Client: The target is a RusA family crossover junction endodeoxyribonuclease from the Bacillus cereus group: MVRHFVVPGRAQAKQRPRLYRGVAYTPQATKDYEAKMRNEYVEAYENEDPLQGDLTVTVRVYFNKKNHGDLDNYVKTLDGLNKVAWVDDKQIKEIHAFLVIDKTVEERMEITISPLQ

The starting antibody Fv is: VH: DVQLQESGPSLVKPSQTLSLTCSVTGDSLFSPFYSWIRKFPGNRLEYMGYVIINGYPAYNPSLKSRISITRDTSKNQYYLDLNSVTTEDTATYYCANDIPYYWGQGTLVTVSA VL: DIVLTQSPATLSVTPGNSVSLSCRASQSVSPNLHWYQQKSHESPRLLIKYGSILDSGIPSRFRGRGRGTRFRLSINSVETEDFGMYFCQQFRPDLATFGGGTKLEIK

In silico complex, binder last:
Amino acid sequence: MVRHFVVPGRAQAKQRPRLYRGVAYTPQATKDYEAKMRNEYVEAYENEDPLQGDLTVTVRVYFNKKNHGDLDNYVKTLDGLNKVAWVDDKQIKEIHAFLVIDKTVEERMEITISPLQ
Amino acid sequence: DVQLQESGPSLVKPSQTLSLTCSVTGDSLFSPFYSWIRKFPGNRLEYMGYVIINGYPAYNPSLKSRISITRDTSKNQYYLDLNSVTTEDTATYYCANDIPYYWGQGTLVTVSA
Amino acid sequence: DIVLTQSPATLSVTPGNSVSLSCRASQSVSPNLHWYQQKSHESPRLLIKYGSILDSGIPSRFRGRGRGTRFRLSINSVETEDFGMYFCQQFRPDLATFGGGTKLEIK
């Protein structure tokens, strides 16, 4: 079963945990974007169980300016789908990821989840 | 940009198998799946099914007993086989990528004795 | 299966006027609702993705709105090149269905 959805708006790269008074924390922008992704997935696939078995994920991240971050940090935001779209991140065996930079596009992230077979 | 081109016979006799080929060029953004869609006389569109890049297909339940969608990665081609056709299968057949983003030009297939 | 009902079936309009086309789903399809245009003798062309995102190169006079079960396509100041068929389409859970279409024709 293939699942496909979009996260509208400019993608937020997953930031490294920060230290504040010796305590590690995740920056709010990272938490907010992962929550946004989770909410968009749930709206598209409400009442669907997490996918079982090995999976392939295709990610296209659209920007209308060259001021984007590194692609791998956008891919890491898929952690927000753990235990929601799939049972465990280890199910992801293959990722195809692309930055698309074109001043005419609406900024977004498009995600397709499919069985690996 | 993806370009898709359907090819195959324009006339098929009832009870035969309709076989079409989709040739794909320019898929620089990796399409996770390719679809076959048909348009009947009277402007009704029907999604027939897809195949993902690893070869796993999914089919419209109304066609499941008659349809096969396959691929040949070395040729970058995708195939539709529809068995036991009737005049009700007369339609313009399209291949398309993803949800779809791009459509082929379409090929009219007439099923007639 | 998810049924998409488009209305009206035919819409006659004088160029320069604005129109709104409706697509209703039998159950929620957000955000996976897309709009296509098909002119005579052409293949379908993607206009709007995910309810409201214009595809690259589509004129800004086209606008999509809606979530859940109710979606609309608006065309401000219709141009002669806009006449043709308009289809909505959903992709959920993993197979698409199409609406019956709205024919936009000159009044």
């Amino acid at each position: 079963m293939v699942r496909h959805f979009v996260v509208p708006g400019r993608a937020q790269a997953k930031q490294r945990p920060r230290l504040y008074r010796g305590v590690a924390y995740t920056p709010q922008a990272t938490k907010d974007y992962e929550a946004k992704m989770r909410n968009e997935y749930v709206e598209a696939y409400e009442n669907e169980d997490p996918l079982q078995g090995d999976l392939t994920v295709t990610v296209r991240v659209y920007f209308n300016k060259k001021n984007h971050g590194d692609l791998d940090n956008y891919v890491k935001t898929l952690d927000g789908l753990n235990k929601v779209a799939w049972v465990d991140d280890k199910q992801i065996k293959e990722i195809h990821a692309f930055l698309v930079i074109d001043k005419t596009v609406e900024e977004r992230m498009e995600i397709t989840i499919s069985p690996l077979q | 940009d993806v370009q898709l081109q359907e090819s195959g016979p324009s006339l098929v006799k009832p009870s035969q198998t309709l076989s079409l080929t989709c040739s794909v060029t320019g898929d620089s953004l990796f399409s996770p799946f390719y679809s076959w869609i048909r348009k009947f006389p009277g402007n009704r569109l029907e999604y027939m099914g897809y195949v993902i890049i690893n070869g796993y297909p999914a089919y419209n339940p109304s066609l499941k007993s008659r349809i096969s969608i396959t691929r040949d990665t070395s040729k970058n081609q995708y195939y539709l086989d529809l068995n036991s056709v009737t005049t009700e299968d007369t339609a313009t057949y399209y291949c398309a990528n993803d949800i779809p983003y791009y459509w082929g030009q379409g090929t009219l297939v007439t099923v007639s004795a | 299966d998810i049924v998409l009902t488009q209305s009206p079936a035919t819409l006659s309009v004088t160029p320069g006027n604005s129109v709104s086309l409706s697509c209703r789903a039998s159950q929620s399809v957000s955000p996976n609702l897309h709009w296509y245009q098909q002119k005579s003798h052409e293949s379908p062309r993607l206009l709007i993705k995910y309810g409201s995102i214009l595809d690259s190169g589509i004129p800004s006079r086209f606008r999509g709105r809606g979530r859940g079960t109710r979606f609309r396509l608006s065309i401000n100041s219709v141009e002669t090149e806009d006449f043709g068929m308009y289809f909505c389409q959903q992709f959920r859970p993993d197979l698409a269905t199409f609406g019956g279409g709205t024919k936009l024709e000159i009044k």

Consultant: Every structure and binding effect here is a prediction model's presumably sensible guess, not a measurement.

Client: The first step is HC Ser31 to Leu, numbering each chain sequentially. What happens?

Consultant: This heavy-chain serine only grazes the target's Arg60. The mutant is inferior by the score, so the starting design stays. No reliable pose emerges, leaving no contacts to explain why.

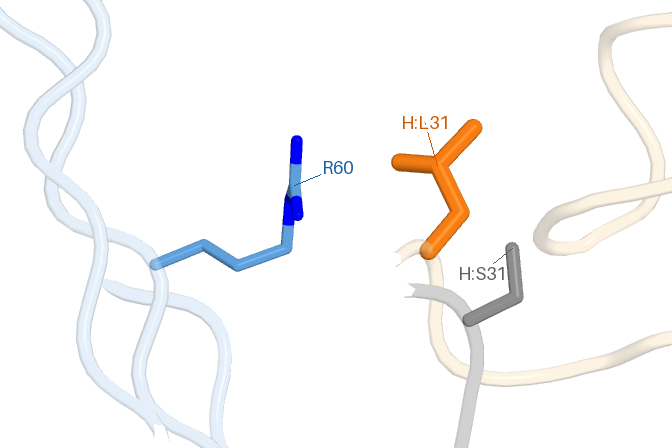
HC Ser31 to Leu near target Arg60, with the old side chain gray, the new one orange and target residues blue. These views use one predicted model apiece and draw its polar contacts as dashes; some don't hold up in repeat predictions, and the text doesn't count them.

Client: What about HC Ile52 to Leu and HC Ile99 to Gln, plus LC Asn32 to Leu and LC Pro93 to Ser in the light chain?

Consultant: On the target, whose residues I leave unprefixed, HC Ile52 touches Pro115 and HC Ile99 touches His4. LC Asn32 hydrogen-bonds to the His4 backbone, and LC Pro93 rests on Met1. The combination comes out far ahead in the prediction, and all four mutations carry forward.

HC Leu52 keeps Pro115, HC Gln99 adds a hydrogen bond to His4, LC Leu32 nestles against His4, Ala44 and Tyr45, and LC Ser93 has no lasting contact. HC Phe33 also gains His4, while HC Leu29 loses Arg60 and Val100. A better fit around His4 may help, but no single mutation can take the credit.

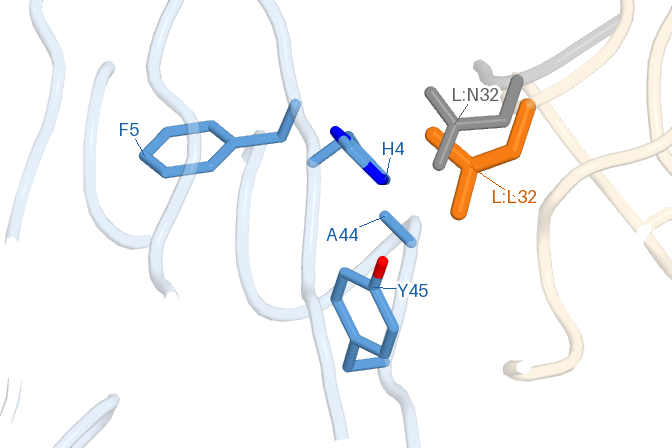
LC Asn32 to Leu beside target His4, Phe5, Ala44 and Tyr45.

Client: How does HC Phe33 to Gln fare?

Consultant: The ring lies against Val2 and His4. The mutant is predicted to bind far more weakly than the best design so far and is dropped. Glutamine hardly reaches either residue, suggesting that this spot needs nonpolar packing that a flexible amide supplies poorly.

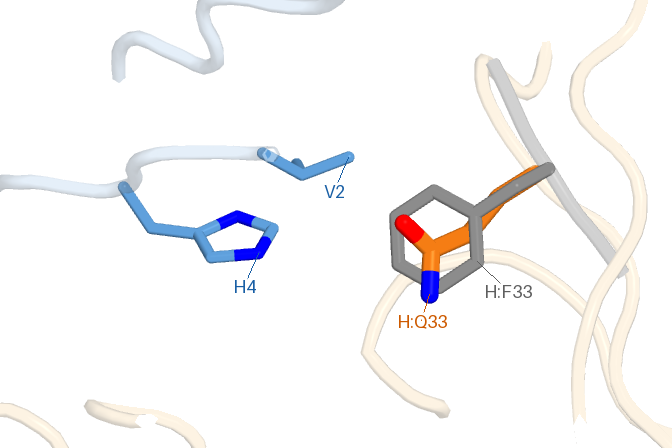
HC Phe33 to Gln beside target Val2 and His4.

Client: And HC Phe30 to Ser, HC Tyr34 to Trp, HC Gln99 to Leu and LC Arg92 to Lys together?

Consultant: HC Phe30 covers Thr58, His96 and Phe98, and its backbone hydrogen-bonds to Arg60. HC Tyr34 has no stable contact, and HC Gln99 bonds to His4. LC Arg92 bonds to the Ala44 backbone, touches Tyr45 and forms a salt bridge with Glu48. This set underperforms badly in silico and is discarded.

HC Ser30 bonds to Arg60 and keeps Phe98 but loses Thr58 and His96. HC Trp34 and HC Leu99 hold nothing steadily, and LC Lys92 retains only the Ala44 bond. Any of these losses could contribute.

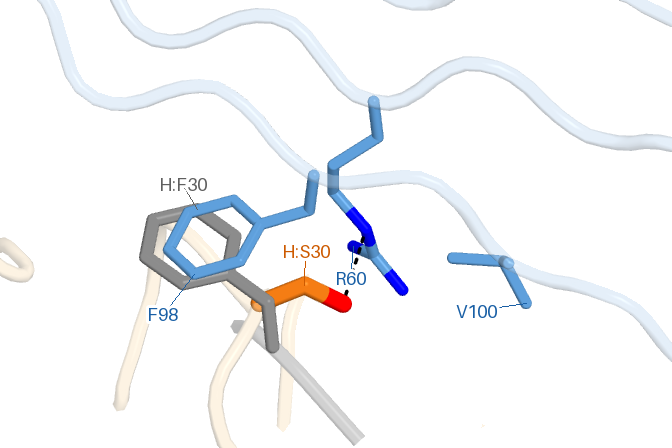
HC Phe30 to Ser near target Arg60, Phe98 and Val100, with the old binder laid onto the new pose.

Client: What does LC Ile53 to Phe do?

Consultant: The isoleucine touches Val6, Glu106 and Arg108. Phenylalanine is superior by the score and joins the best design so far. It keeps those contacts and adds Pro8, while LC Lys49 gains a hydrogen bond to Tyr62. The broader ring probably covers more of the nonpolar patch formed by Val6 and Pro8.

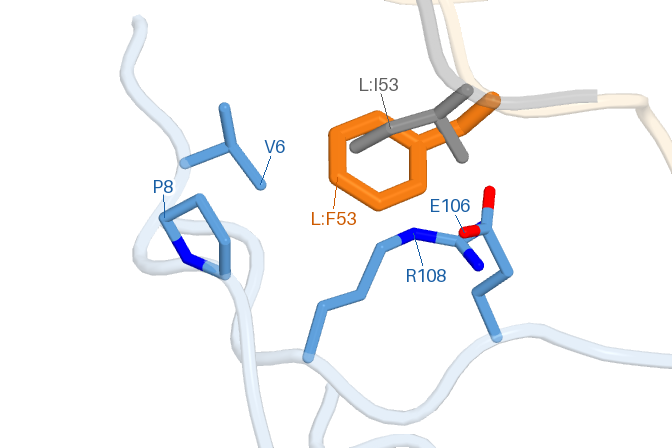
LC Ile53 to Phe among target Val6, Pro8, Glu106 and Arg108.

Client: What about the reversion LC Leu32 to Asn?

Consultant: The leucine sits against His4, Ala44 and Tyr45. The two versions come out about level in the prediction, and leucine stays. Asparagine hydrogen-bonds to Tyr45 and the His4 backbone, apparently compensating for lost packing. This suggests that leucine alone does not account for the second step's gain.

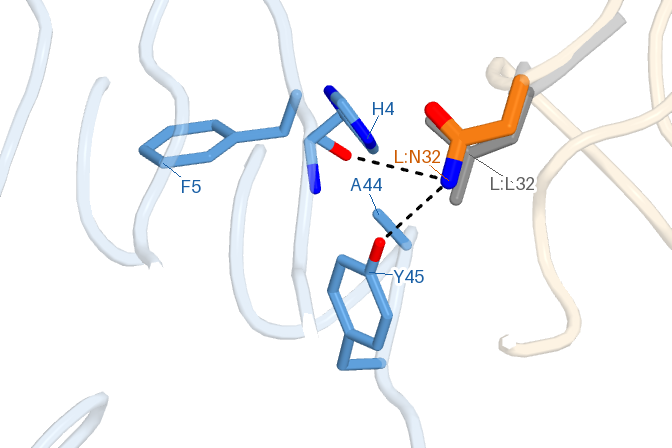
LC Leu32 to Asn beside target His4, Phe5, Ala44 and Tyr45.

Client: And HC Phe33 to Ile?

Consultant: The ring still contacts Val2 and His4. Predicted binding is essentially unchanged, so phenylalanine remains. Isoleucine loses His4 but holds Val2, which HC Leu52 now touches too. Set beside the glutamine result, this implies that nonpolar contact from this position to Val2 matters more than aromaticity.

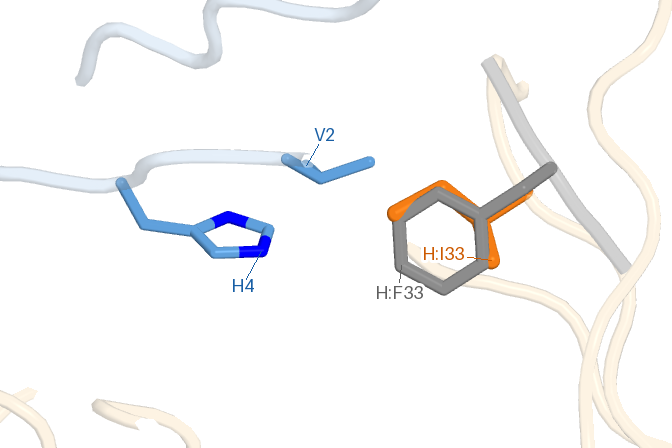
HC Phe33 to Ile beside target Val2 and His4.

Client: How about HC Phe30 to Thr?

Consultant: This CDR-H1 ring spans Thr58, His96 and Phe98 on the target's strands, with a backbone bond to Arg60. Threonine comes out behind in the prediction and is not kept. Only the Phe98 contact survives, probably because the small side chain cannot bridge the strands.

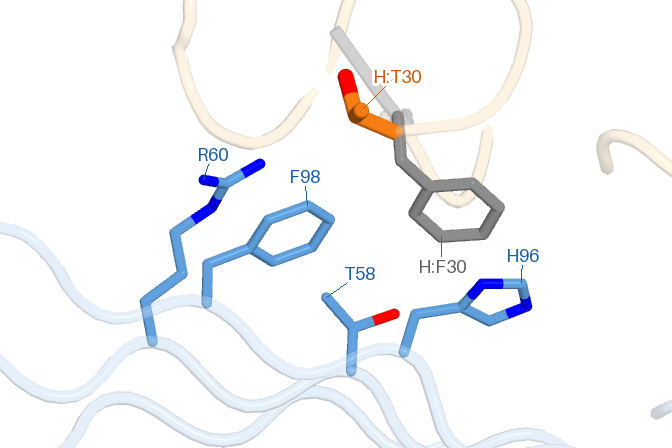
HC Phe30 to Thr near target Thr58, Arg60, His96 and Phe98.

Client: What of HC Phe33 to Gln, HC Gln99 to Leu, LC Ser30 to Asn and LC Phe53 to Tyr?

Consultant: HC Phe33 touches Val2 and His4, while HC Gln99, in the current model, leans on Arg60 and bonds to it through its own backbone. LC Ser30 skims Glu43 and Ala44, and LC Phe53 covers Val6, Pro8, Glu106 and Arg108. The variant is far inferior by the score and is set aside.

HC Gln33 merely brushes Val2, HC Leu99 rests on His4, LC Asn30 changes little, and LC Tyr53 loses Pro8. HC Gln33 is the likeliest cause, given its large cost alone, though the others may contribute.

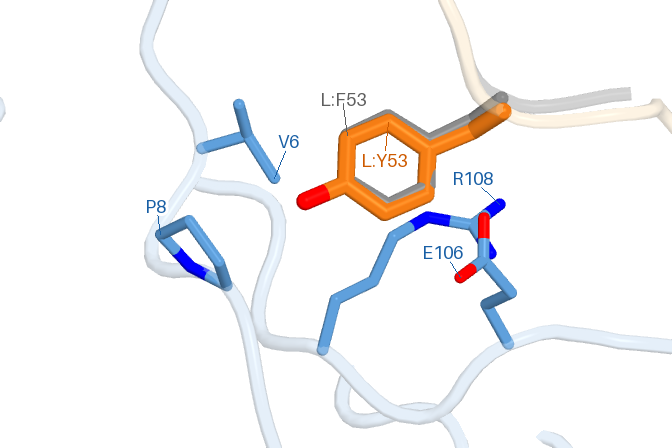
LC Phe53 to Tyr among target Val6, Pro8, Glu106 and Arg108.

Client: And HC Phe30 to Arg, HC Gln99 to Tyr, LC Leu32 to Phe and LC Phe53 to Ile?

Consultant: Both HC residues engage Arg60, and HC Phe30 also covers Thr58, His96 and Phe98. LC Leu32 meets His4, Ala44 and Tyr45, and LC Phe53 lies over the Val6 and Pro8 patch. The set falls far behind in the prediction and is dropped. With no dependable pose, crowding by the larger HC Tyr99 and LC Phe32 is only a guess.

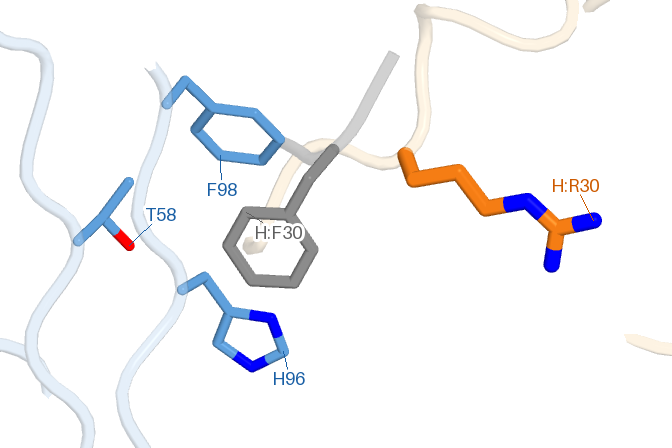
HC Phe30 to Arg near target Thr58, His96 and Phe98, with the variant laid onto the earlier design's pose.

Client: What happens with LC Leu32 to Lys?

Consultant: The leucine is tucked among His4, Ala44 and Tyr45. The mutant is predicted to bind much more weakly, so leucine stays. The model cannot place this binder reliably. Since polar asparagine is tolerated, lysine's charge or length may be the trouble.

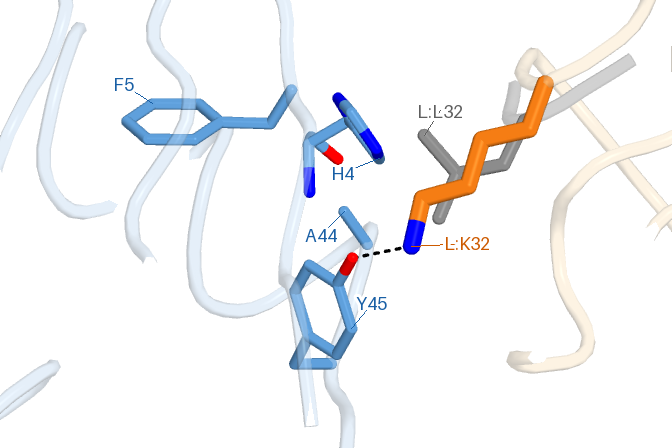
LC Leu32 to Lys beside target His4, Phe5, Ala44 and Tyr45.

Client: And HC Tyr50 to Gly?

Consultant: This CDR-H2 tyrosine presses against Val2. Glycine underperforms heavily in silico and is rejected. It makes no lasting contact, HC Phe33 loses His4, and the hydrogen bond from LC Asp94 moves from the backbone of Val2 to that of Met1. The ring probably both covers Val2 and helps seat the target's N-terminus.

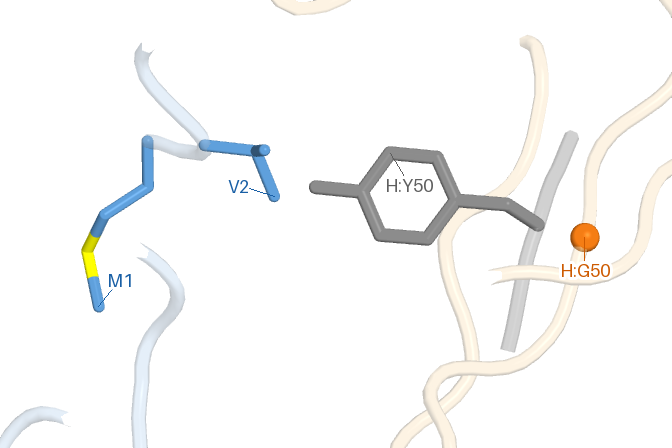
HC Tyr50 to Gly beside target Met1 and Val2.

Client: How does LC Pro31 to Arg do?

Consultant: The proline, in CDR-L1, touches Ala44. The mutant is predicted to bind more tightly and becomes the best design so far. Arginine lies along Val6 and Pro8 and forms a salt bridge with Glu40, while Ala44 gains LC Ser30 and loses LC Leu32. The long side chain seems suited to crossing a nonpolar patch to reach an acidic helix.

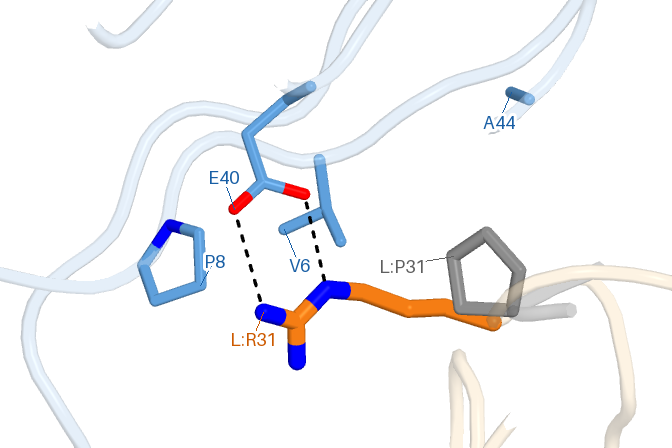
LC Pro31 to Arg among target Val6, Pro8, Glu40 and Ala44.

Client: What about HC Phe30 to Asn, HC Ser31 to Leu, HC Pro32 to Leu and HC Tyr101 to Gly?

Consultant: HC Phe30 holds Thr58, Arg60, His96 and Phe98, and HC Ser31 has no regular partner. HC Pro32 skims Thr58, Thr112 and Ser114, and HC Tyr101 hydrogen-bonds to Glu110. The result is roughly a tie by the score, and none is adopted.

HC Asn30 keeps Arg60 and Phe98, HC Leu32 settles on Thr112, and HC Leu31 and HC Gly101 make no stable contact. HC Gln99 loses His4, while HC Tyr56 gains Pro115. New packing may offset the losses, but the contacts do not explain why HC Leu31 is tolerated here and not in the first step.

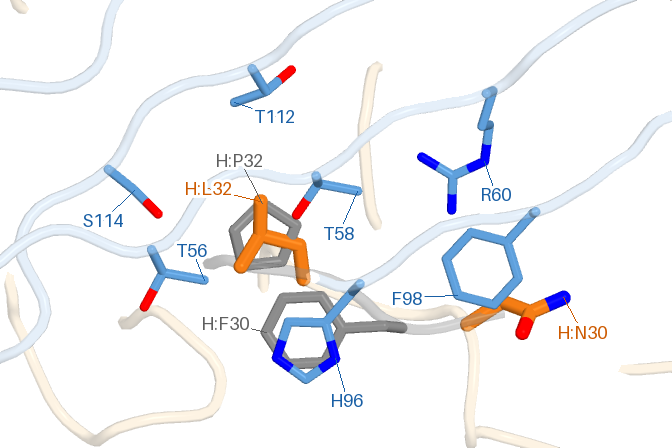
HC Phe30 to Asn and HC Pro32 to Leu near target Thr58, Arg60, His96, Phe98 and Thr112.

Client: And LC Leu54 to Arg?

Consultant: The leucine only brushes Arg108. The mutant performs about equally in silico, and leucine remains. Arginine just grazes Val105 and Arg108, so the position is probably too peripheral to matter much.

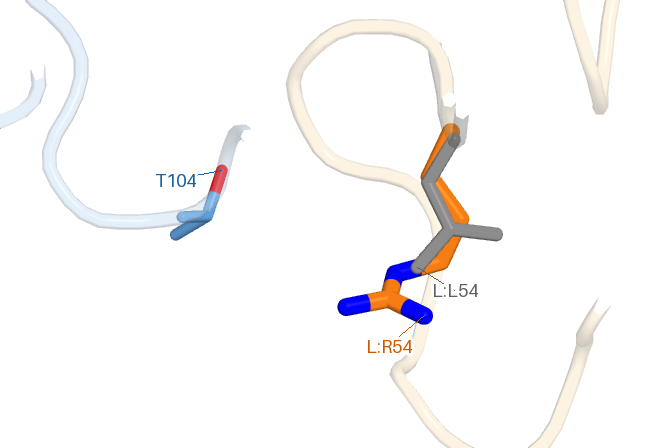
LC Leu54 to Arg near target Thr104.

Client: Which design is best overall?

Consultant: The one carrying HC Ile52 to Leu, HC Ile99 to Gln, LC Pro31 to Arg, LC Asn32 to Leu, LC Ile53 to Phe and LC Pro93 to Ser. It far outperforms the start in silico, and its interface is modelled with confidence. Its sequence is: VH: DVQLQESGPSLVKPSQTLSLTCSVTGDSLFSPFYSWIRKFPGNRLEYMGYVLINGYPAYNPSLKSRISITRDTSKNQYYLDLNSVTTEDTATYYCANDQPYYWGQGTLVTVSA VL: DIVLTQSPATLSVTPGNSVSLSCRASQSVSRLLHWYQQKSHESPRLLIKYGSFLDSGIPSRFRGRGRGTRFRLSINSVETEDFGMYFCQQFRSDLATFGGGTKLEIK

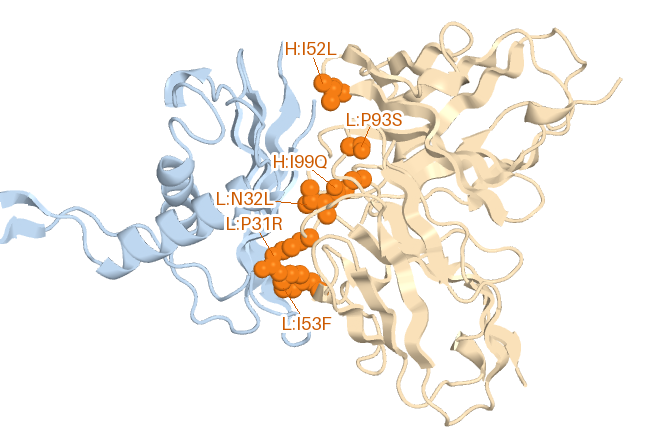
The whole final complex, with the target pale blue, the binder pale orange and side chains that differ from the start as orange spheres.

Client: So what does this target want from a binder?

Consultant: The predictions favor nonpolar cover along its N-terminal stretch: HC Tyr50 and either Phe or Ile at HC 33 against Val2, and LC Phe53 over Val6 and Pro8. Beside His4, they accept Leu or Asn at LC 32, and HC Gln99 fits, though its contribution is never isolated. At HC 30, they prefer Phe to Thr across the strands, although Asn is tolerated in one combination.

Around this packing, they favor LC Arg31 reaching Glu40. The modelled interface also pairs LC Arg67 with Glu40 and Glu43, LC Arg92 with Glu48, LC Lys49 with Glu110 and HC Asp98 with Arg60, none of them tested alone. Above all, the predictions argue against glutamine at HC 33, lysine at LC 32 and stripping away the side chain at HC 50.